The target was a Fic family protein from Prevotella.

Target sequence: MMPTSNHQQKEVLTALLTGERHIQKLMNVCGYKDRDSFRKSVLNVMIEKEWVTMTLPDKPKSKSQRYVITEKDKKEI

Starting binder sequence: SINAIIKVFDLMMSRVLKKNPKKAKAFSEDKKLFILMVKKYMAAAAAPPPIPPTPEGVLKVMDDVLEKTKDPKKKKRFDKLINAYILELENQN

Predicted structure:
């Protein structure tokens, strides 16, 4: 059973509290299997909200890409 | 060096295989094919900046090999192997 987008966003933020994470780790903690769908429906939404940023913004689909929680978001947690 | 890169890859993959017993035979076969592709990639590369022989450096090489893999079946197999590698990398940190 797939959780709602808000629950997935909370799972992502919780995972990022302990450091930068690759998309595959974030998908794993959310129980999400389709990488392109997860990027579009969860991560890109969170990036647009400025909750999360990419470490390699010029290579958004790189396997080396990591995501990091923003300072704005750290205050809300 | 290429030998140091392959040694780090082998070490990481031994851990991946132990943690994924249902996929171990398929991953072991894909590991051997991937090593051949890494050797071909590094032999053909113009003098790029040195890649450190670390688990993160190996991931950059794996990503480059994946991008250069044109066969959709091999590309999907390597993508799955790299995903398992990433989860192992994340567990070590």
């Amino acid at each position: 059973m797939m959780p709602t987008s808000n629950h997935q966003q909370k799972e992502v933020l919780t995972a990022l509290l302990t450091g930068e994470r690759h998309i595959q780790k974030l998908m794993n903690v959310c129980g999400y299997k389709d990488r392109d769908s997860f990027r579009k429906s969860v991560l890109n939404v969170m990036i647009e909200k400025e909750w999360v940023t990419m470490t390699l913004p010029d290579k958004p689909k790189s396997k080396s890409q990591r995501y990091v929680i923003t300072e704005k978001d750290k205050k809300e947690i | 060096s290429i030998n140091a890169i392959i040694k780090v890859f082998d070490l990481m993959m031994s851990r991946v295989l132990k943690k994924n017993p249902k996929k171990a035979k398929a991953f072991s076969e894909d590991k051997k094919l991937f090593i051949l592709m890494v050797k071909k990639y590094m032999a053909a590369a113009a003098a790029p900046p040195p890649i450190p022989p670390t688990p993160e450096g190996v991931l950059k090489v794996m990503d480059d090999v994946l991008e250069k893999t044109k066969d959709p079946k091999k590309k999907k197999r390597f993508d799955k192997l790299i995903n398992a590698y990433i989860l192992e990398l994340e567990n070590q940190n």

Every structure and binding effect described here was predicted by computation, not measured.

## Variant 1: positions 63 and 86

The binder received arginine in place of Asp63, which had hydrogen-bonded to target Ser62 and the backbone of target Lys63, and leucine in place of Ile86, which had rested against target His22, Gln24 and Lys63. When binding was computed, the pair hurt it severely. No reliable pose emerged. Arginine may have been repelled by the target lysine, but its effect was not isolated.

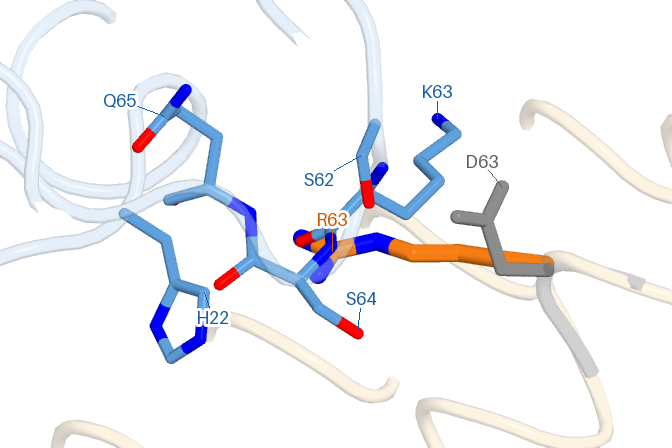
Arginine in place of Asp63, overlaid on the earlier pose, with the old side chain gray, the new one orange and target His22 and Ser62 to Gln65 blue. Here and below, any dashes link polar atoms that lie close in one sampled model; the description keeps to bonds found in a majority of the models.

## Variant 2: positions 63 and 79

Asparagine in place of Asp63, the partner of target Ser62 and Lys63, accompanied tyrosine in place of Asp79, which had formed salt bridges with target Arg35 and Lys63. These mutations were predicted to be highly detrimental to binding. The binder could not be placed with confidence, plausibly because two negative charges facing a basic patch were gone.

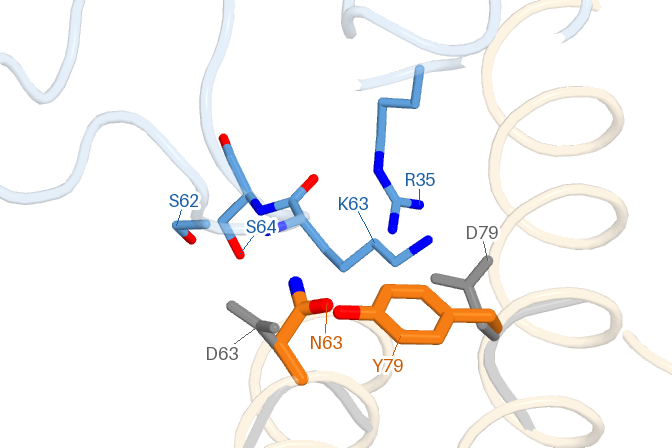
Asn63 and Tyr79 of the binder, overlaid on the earlier pose near target Arg35, Ser62 and Lys63.

## Variant 3: positions 63, 66, 89 and 91

This variant carried alanine in place of Asp63 and phenylalanine in place of Leu66, both neighbours of target Lys63. It also had phenylalanine in place of Leu89 and glutamine in place of Asn91, which had grazed target His22 and Lys25, respectively. In the prediction it performed far worse than the running best, still the starting design. No dependable complex formed; lost hydrogen bonds or crowding around the target lysine could have been responsible.

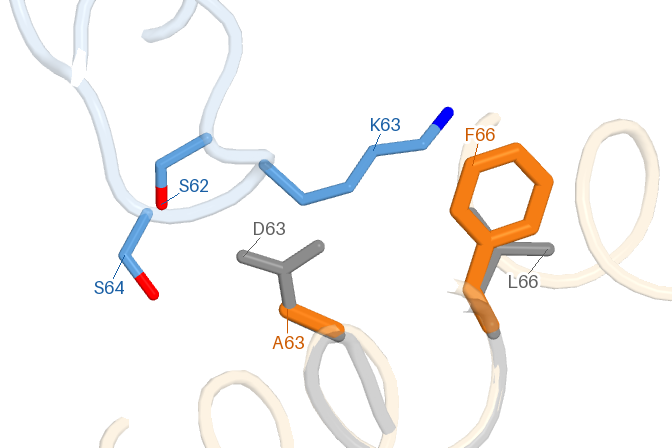
Ala63 and Phe66 of the binder, overlaid on the earlier pose beside target Ser62, Lys63 and Ser64.

## Variant 4: position 83

Aspartate was introduced in place of Asn83, which had hydrogen-bonded to target Gln24 and Lys63. Predicted binding improved, and the variant became the running best. Asp83 still lay against target Gln24 but now formed salt bridges with target Arg35 and Lys63, while the backbone of binder Asp79 gained a hydrogen bond to that lysine. Adding charge with almost no change in shape probably suited this basic patch.

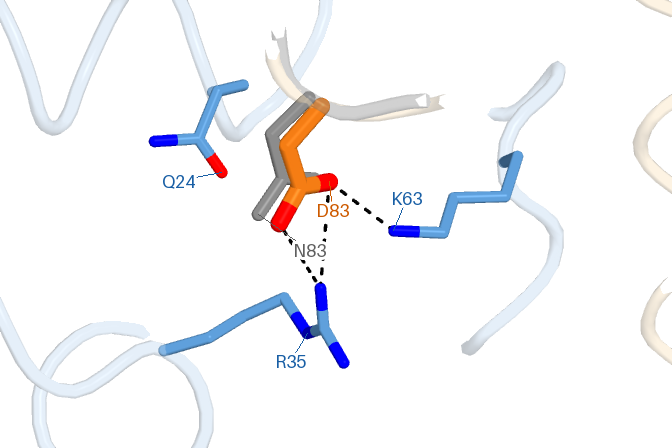
Aspartate in place of Asn83, with target Gln24, Arg35 and Lys63.

## Variant 5: positions 20 and 34

Tyrosine in place of Asn20, in a loop, was paired with leucine in place of Phe34, in helix 2. Neither original residue had steadily touched the target. Following these mutations, the modelled complex showed improved binding, and both were carried forward. The new residues also made no lasting contact. Small shifts elsewhere, including binder Lys60 approaching the like-charged target Lys59, did not explain the gain.

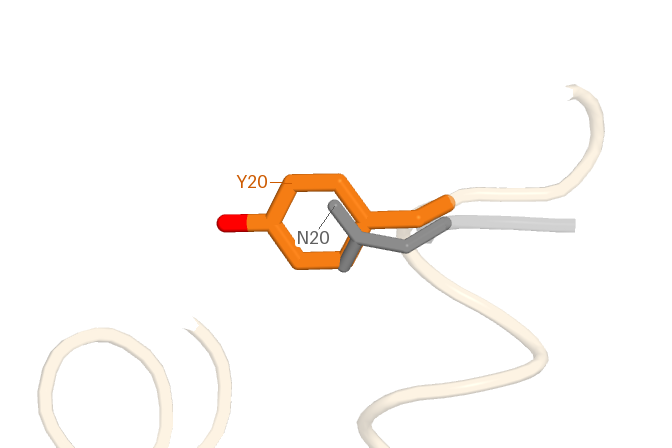
Tyrosine in place of Asn20, with no target residue near enough to draw.

## Variant 6: position 63

Valine was put in place of Asp63, the helix 3 residue hydrogen-bonded to target Ser62 and the backbone of target Lys63. Incorporating it was expected to reduce affinity sharply. Valine still touched target Lys63 but made neither hydrogen bond, and that lysine lost its contacts with binder Leu59 and the backbone of binder Asp79. This single mutation suggested that nonpolar contact could not replace the aspartate's polar hold on the target loop.

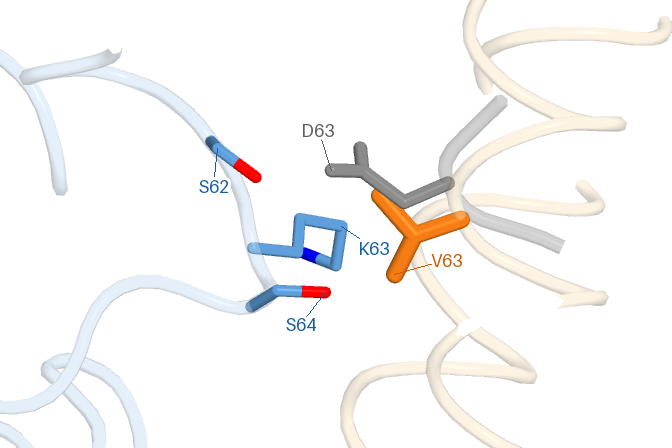
Valine in place of Asp63, with target Ser62, Lys63 and Ser64.

## Variant 7: positions 66, 79, 86 and 91

Phenylalanine stood in place of both Leu66 and Ile86, which had flanked target Lys63. Glutamate stood in place of both Asp79, paired with target Arg35 and Lys63, and Asn91, which had brushed target Lys25. Binding was evaluated computationally, and the combination hurt it greatly. The pose was uncertain. Three larger side chains may have overfilled the space around target Lys63, although none could be blamed individually.

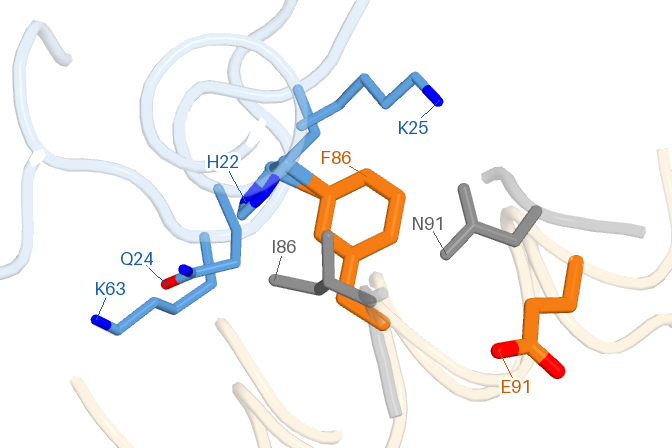
Phe86 and Glu91 of the binder, with target His22, Gln24, Lys25 and Lys63.

## Variant 8: positions 40 and 83

Glutamate in place of Lys40, which had no steady target contact, came with asparagine in place of Asp83, which had bridged target Arg35 and Lys63. Applied to this binder, the pair was predicted to be strongly detrimental. Glu40 made no contact, while Asn83 traded the salt bridges for its original hydrogen bonds, and the backbone bond from binder Asp79 disappeared. Since this undid the gains of variant 4, the reversion was the likelier cause.

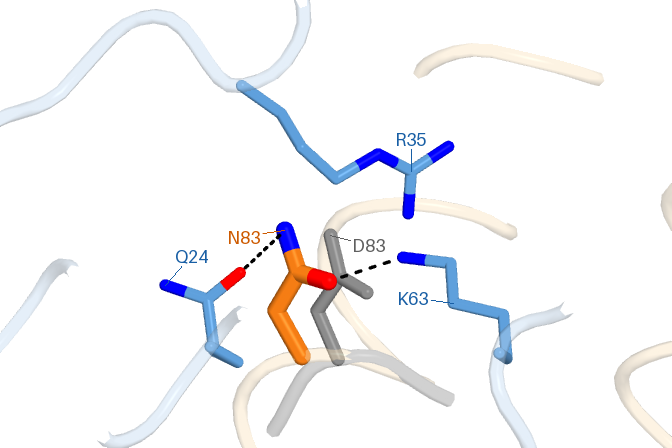
Asparagine in place of Asp83, with target Gln24, Arg35 and Lys63.

## Variant 9: positions 63, 79, 90 and 91

Glutamine in place of Asp63 and glutamate in place of Asp79 altered two partners of target Lys63. They were joined by tyrosine in place of Glu90, which had formed a salt bridge with target Arg21 and hydrogen bonds with target His22, and arginine in place of Asn91, near target Lys25. The variant was computed to perform far worse than the running best. It found no convincing pose, perhaps because longer side chains and reduced negative charge matched the basic surface poorly.

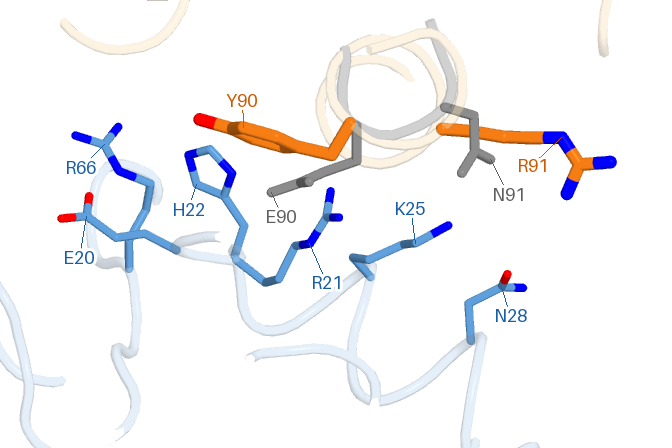
Tyr90 and Arg91 of the binder, overlaid on the earlier pose near target Arg21, His22 and Lys25.

## Variant 10: positions 10, 11, 47 and 93

The mutations were asparagine in place of both Asp10 and Leu11, proline in place of Ala47, and glutamate in place of the terminal Asn93. None of the old residues had consistently contacted the target. Modelled binding improved, and all four mutations entered the running best. Only Glu93 among them reached the target, forming a salt bridge with its Arg66, as binder Glu56 now also did. Binder Lys60 no longer sat close to target Lys59. Better charge pairing was a plausible reason, though no mutation was tested alone.

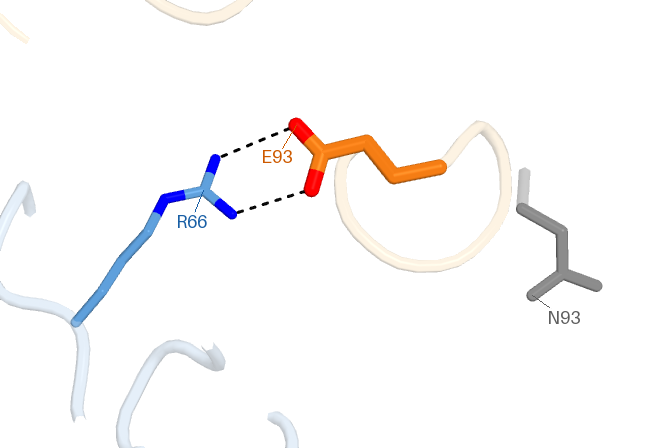
Glutamate in place of Asn93, with target Arg66.

## Variant 11: positions 63 and 66

Tyrosine was set in place of Asp63, which had held target Ser62 and Lys63, and glutamine in place of Leu66, which had leaned on the same lysine. The predicted complex then showed badly impaired binding. No trustworthy arrangement was found. As with every earlier replacement of binder Asp63, losing a short hydrogen-bonding acid probably mattered, and weaker hydrophobic packing may have contributed.

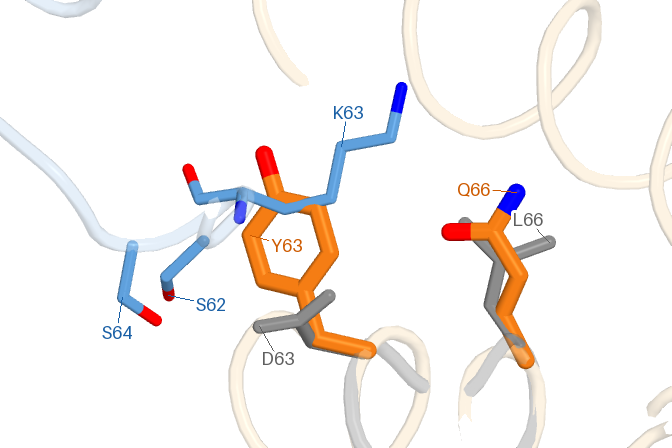
Tyr63 and Gln66 of the binder, overlaid on the earlier pose beside target Ser62, Lys63 and Ser64.

## Variant 12: position 53

Alanine was introduced in place of Pro53, a loop residue without a stable target contact. Incorporating it was expected to leave affinity about the same, and it was not retained. Alanine likewise made no contact, and the loop apparently did not depend on proline's rigidity here.

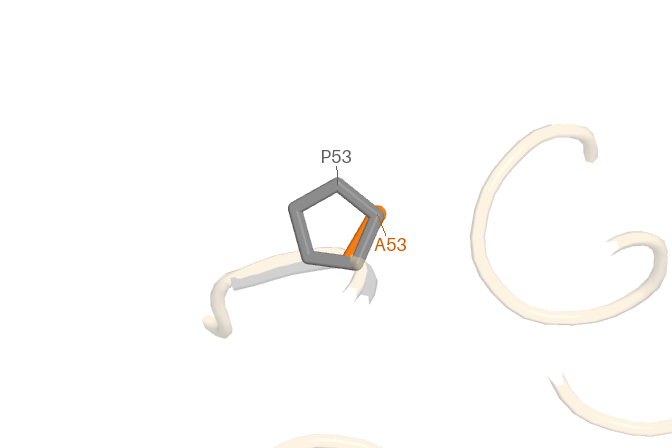
Alanine in place of Pro53, with no target residue within drawing range.

## Variant 13: position 18

This variant had alanine in place of Lys18, a helix 1 residue with no regular partner on the target. In the computed evaluation, the mutation neither helped nor hurt binding, so the running best stood. Ala18 also stayed out of the interface, which probably accounted for the indifference.

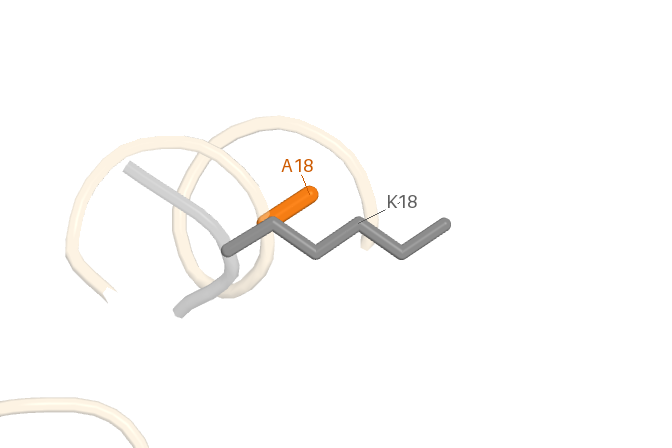
Alanine in place of Lys18, with no target residue close enough to show.

## Variant 14: positions 7 and 40

Arginine in place of Lys7 was combined with glutamate in place of Lys40; neither lysine had steadily engaged the target. The pair was predicted to be neutral for binding and was not kept. Neither new residue made contact, although binder Glu90 stopped packing against target His22. The tolerance of Glu40 here strengthened the inference that position 83 had caused the loss in variant 8.

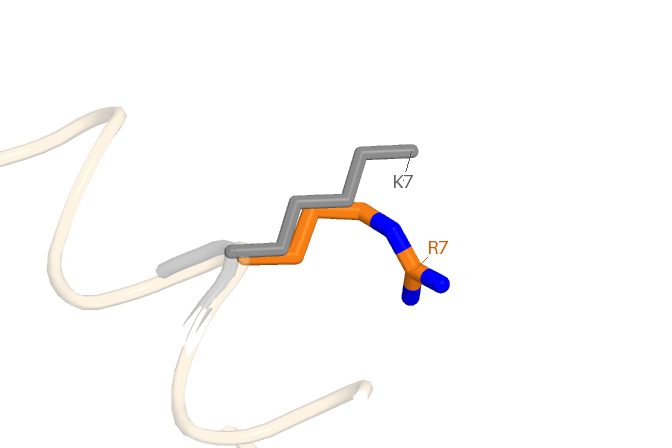
Arginine in place of Lys7, with no target residue near enough to appear.

## Variant 15: positions 6 and 89

Leucine was put in place of Ile6, outside the interface, and isoleucine in place of Leu89, which had lightly touched target His22 and Arg66. Computed binding improved, making this the running best. Leu6 made no steady contact and Ile89 remained marginal, while binder Leu59 and Leu87 lost their packing against target His22 and Asn28, respectively. The contacts offered no explanation for the improvement.

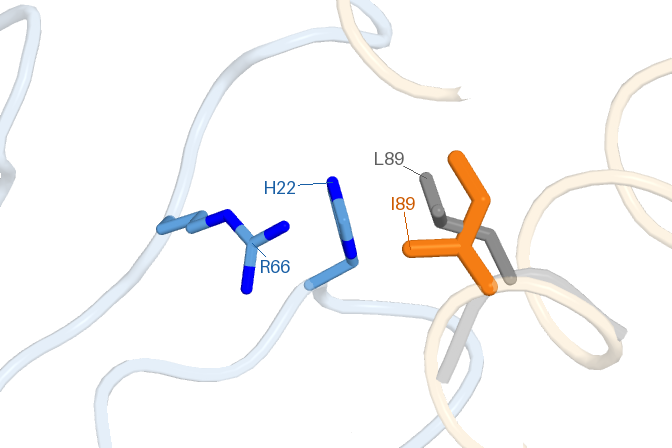
Isoleucine in place of Leu89, with target His22 and Arg66.

## Variant 16: position 79

The sole mutation was tryptophan in place of Asp79, the helix 4 residue that had formed salt bridges with target Arg35 and Lys63. Following it, the modelled complex showed greatly impaired binding. No reliable pose remained. A bulky, neutral ring presumably could neither fit beside these basic residues nor balance their charge.

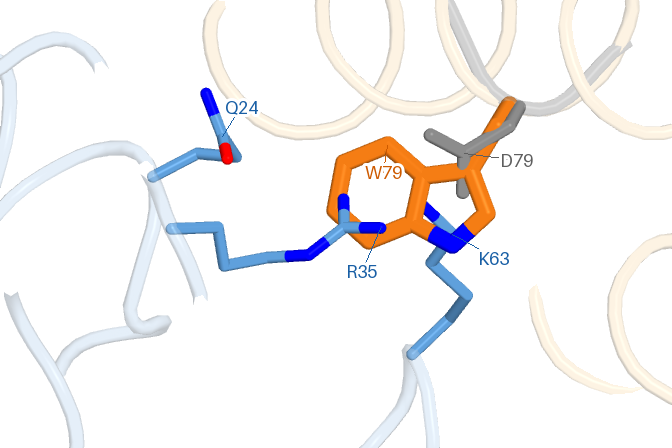
Tryptophan in place of Asp79, overlaid on the earlier pose near target Gln24, Arg35 and Lys63.

## Variant 17: positions 56, 79, 90 and 93

Glutamine in place of Glu56 and aspartate in place of Glu93 changed the acidic partners of target Arg66. Serine in place of Asp79 changed a partner of target Arg35 and Lys63, and valine in place of Glu90 one of target Arg21 and His22. Incorporating all four was predicted to reduce affinity steeply. The binder's position could not be established, most likely because several charge pairs were disrupted at once.

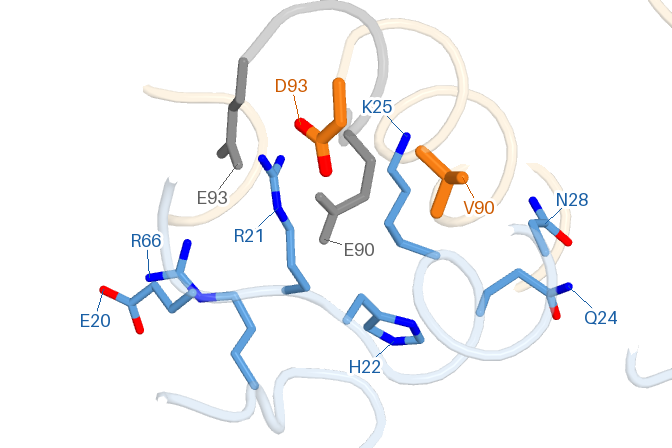
Val90 and Asp93 of the binder, with target Arg21, His22, Lys25 and Arg66.

## The final design and the target's preferences

The best design was variant 15, predicted to bind far better than the start and with a confidently modelled interface. It had acquired Leu6, Asn10, Asn11, Tyr20, Leu34, Pro47, Asp83, Ile89 and Glu93.

Final binder sequence: SINAILKVFNNMMSRVLKKYPKKAKAFSEDKKLLILMVKKYMAAAAPPPPIPPTPEGVLKVMDDVLEKTKDPKKKKRFDKLIDAYILEIENQE

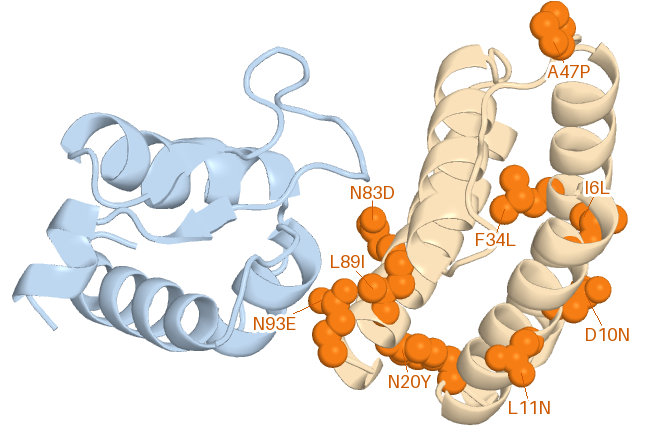
The final complex, with the target pale blue, the binder pale orange and side chains that differ from the start as orange spheres.

The predictions favored an acidic face on binder helices 3 and 4, organized around target Lys63. Binder Asp63 hydrogen-bonded to that residue's backbone and to target Ser62, while binder Asp79 and Asp83 paired with its charge and with target Arg35. Single mutations supported aspartate at all three positions. Binder Leu59, Leu66, Ile82 and Ile86 surrounded the same lysine with aliphatic side chains, and binder Leu87 lay against target Gln24. Further out, binder Glu90 engaged target Arg21 and His22, and binder Glu56 and Glu93 engaged target Arg66. The case for these aliphatic residues and glutamates rested only on contacts and combined mutations.

Overall, the predictions favored short acids at binder positions 63, 79 and 83, moderately sized hydrophobic residues around them, and glutamates at the rim. They disfavored removing those negative charges or putting aromatic or basic side chains beside target Lys63.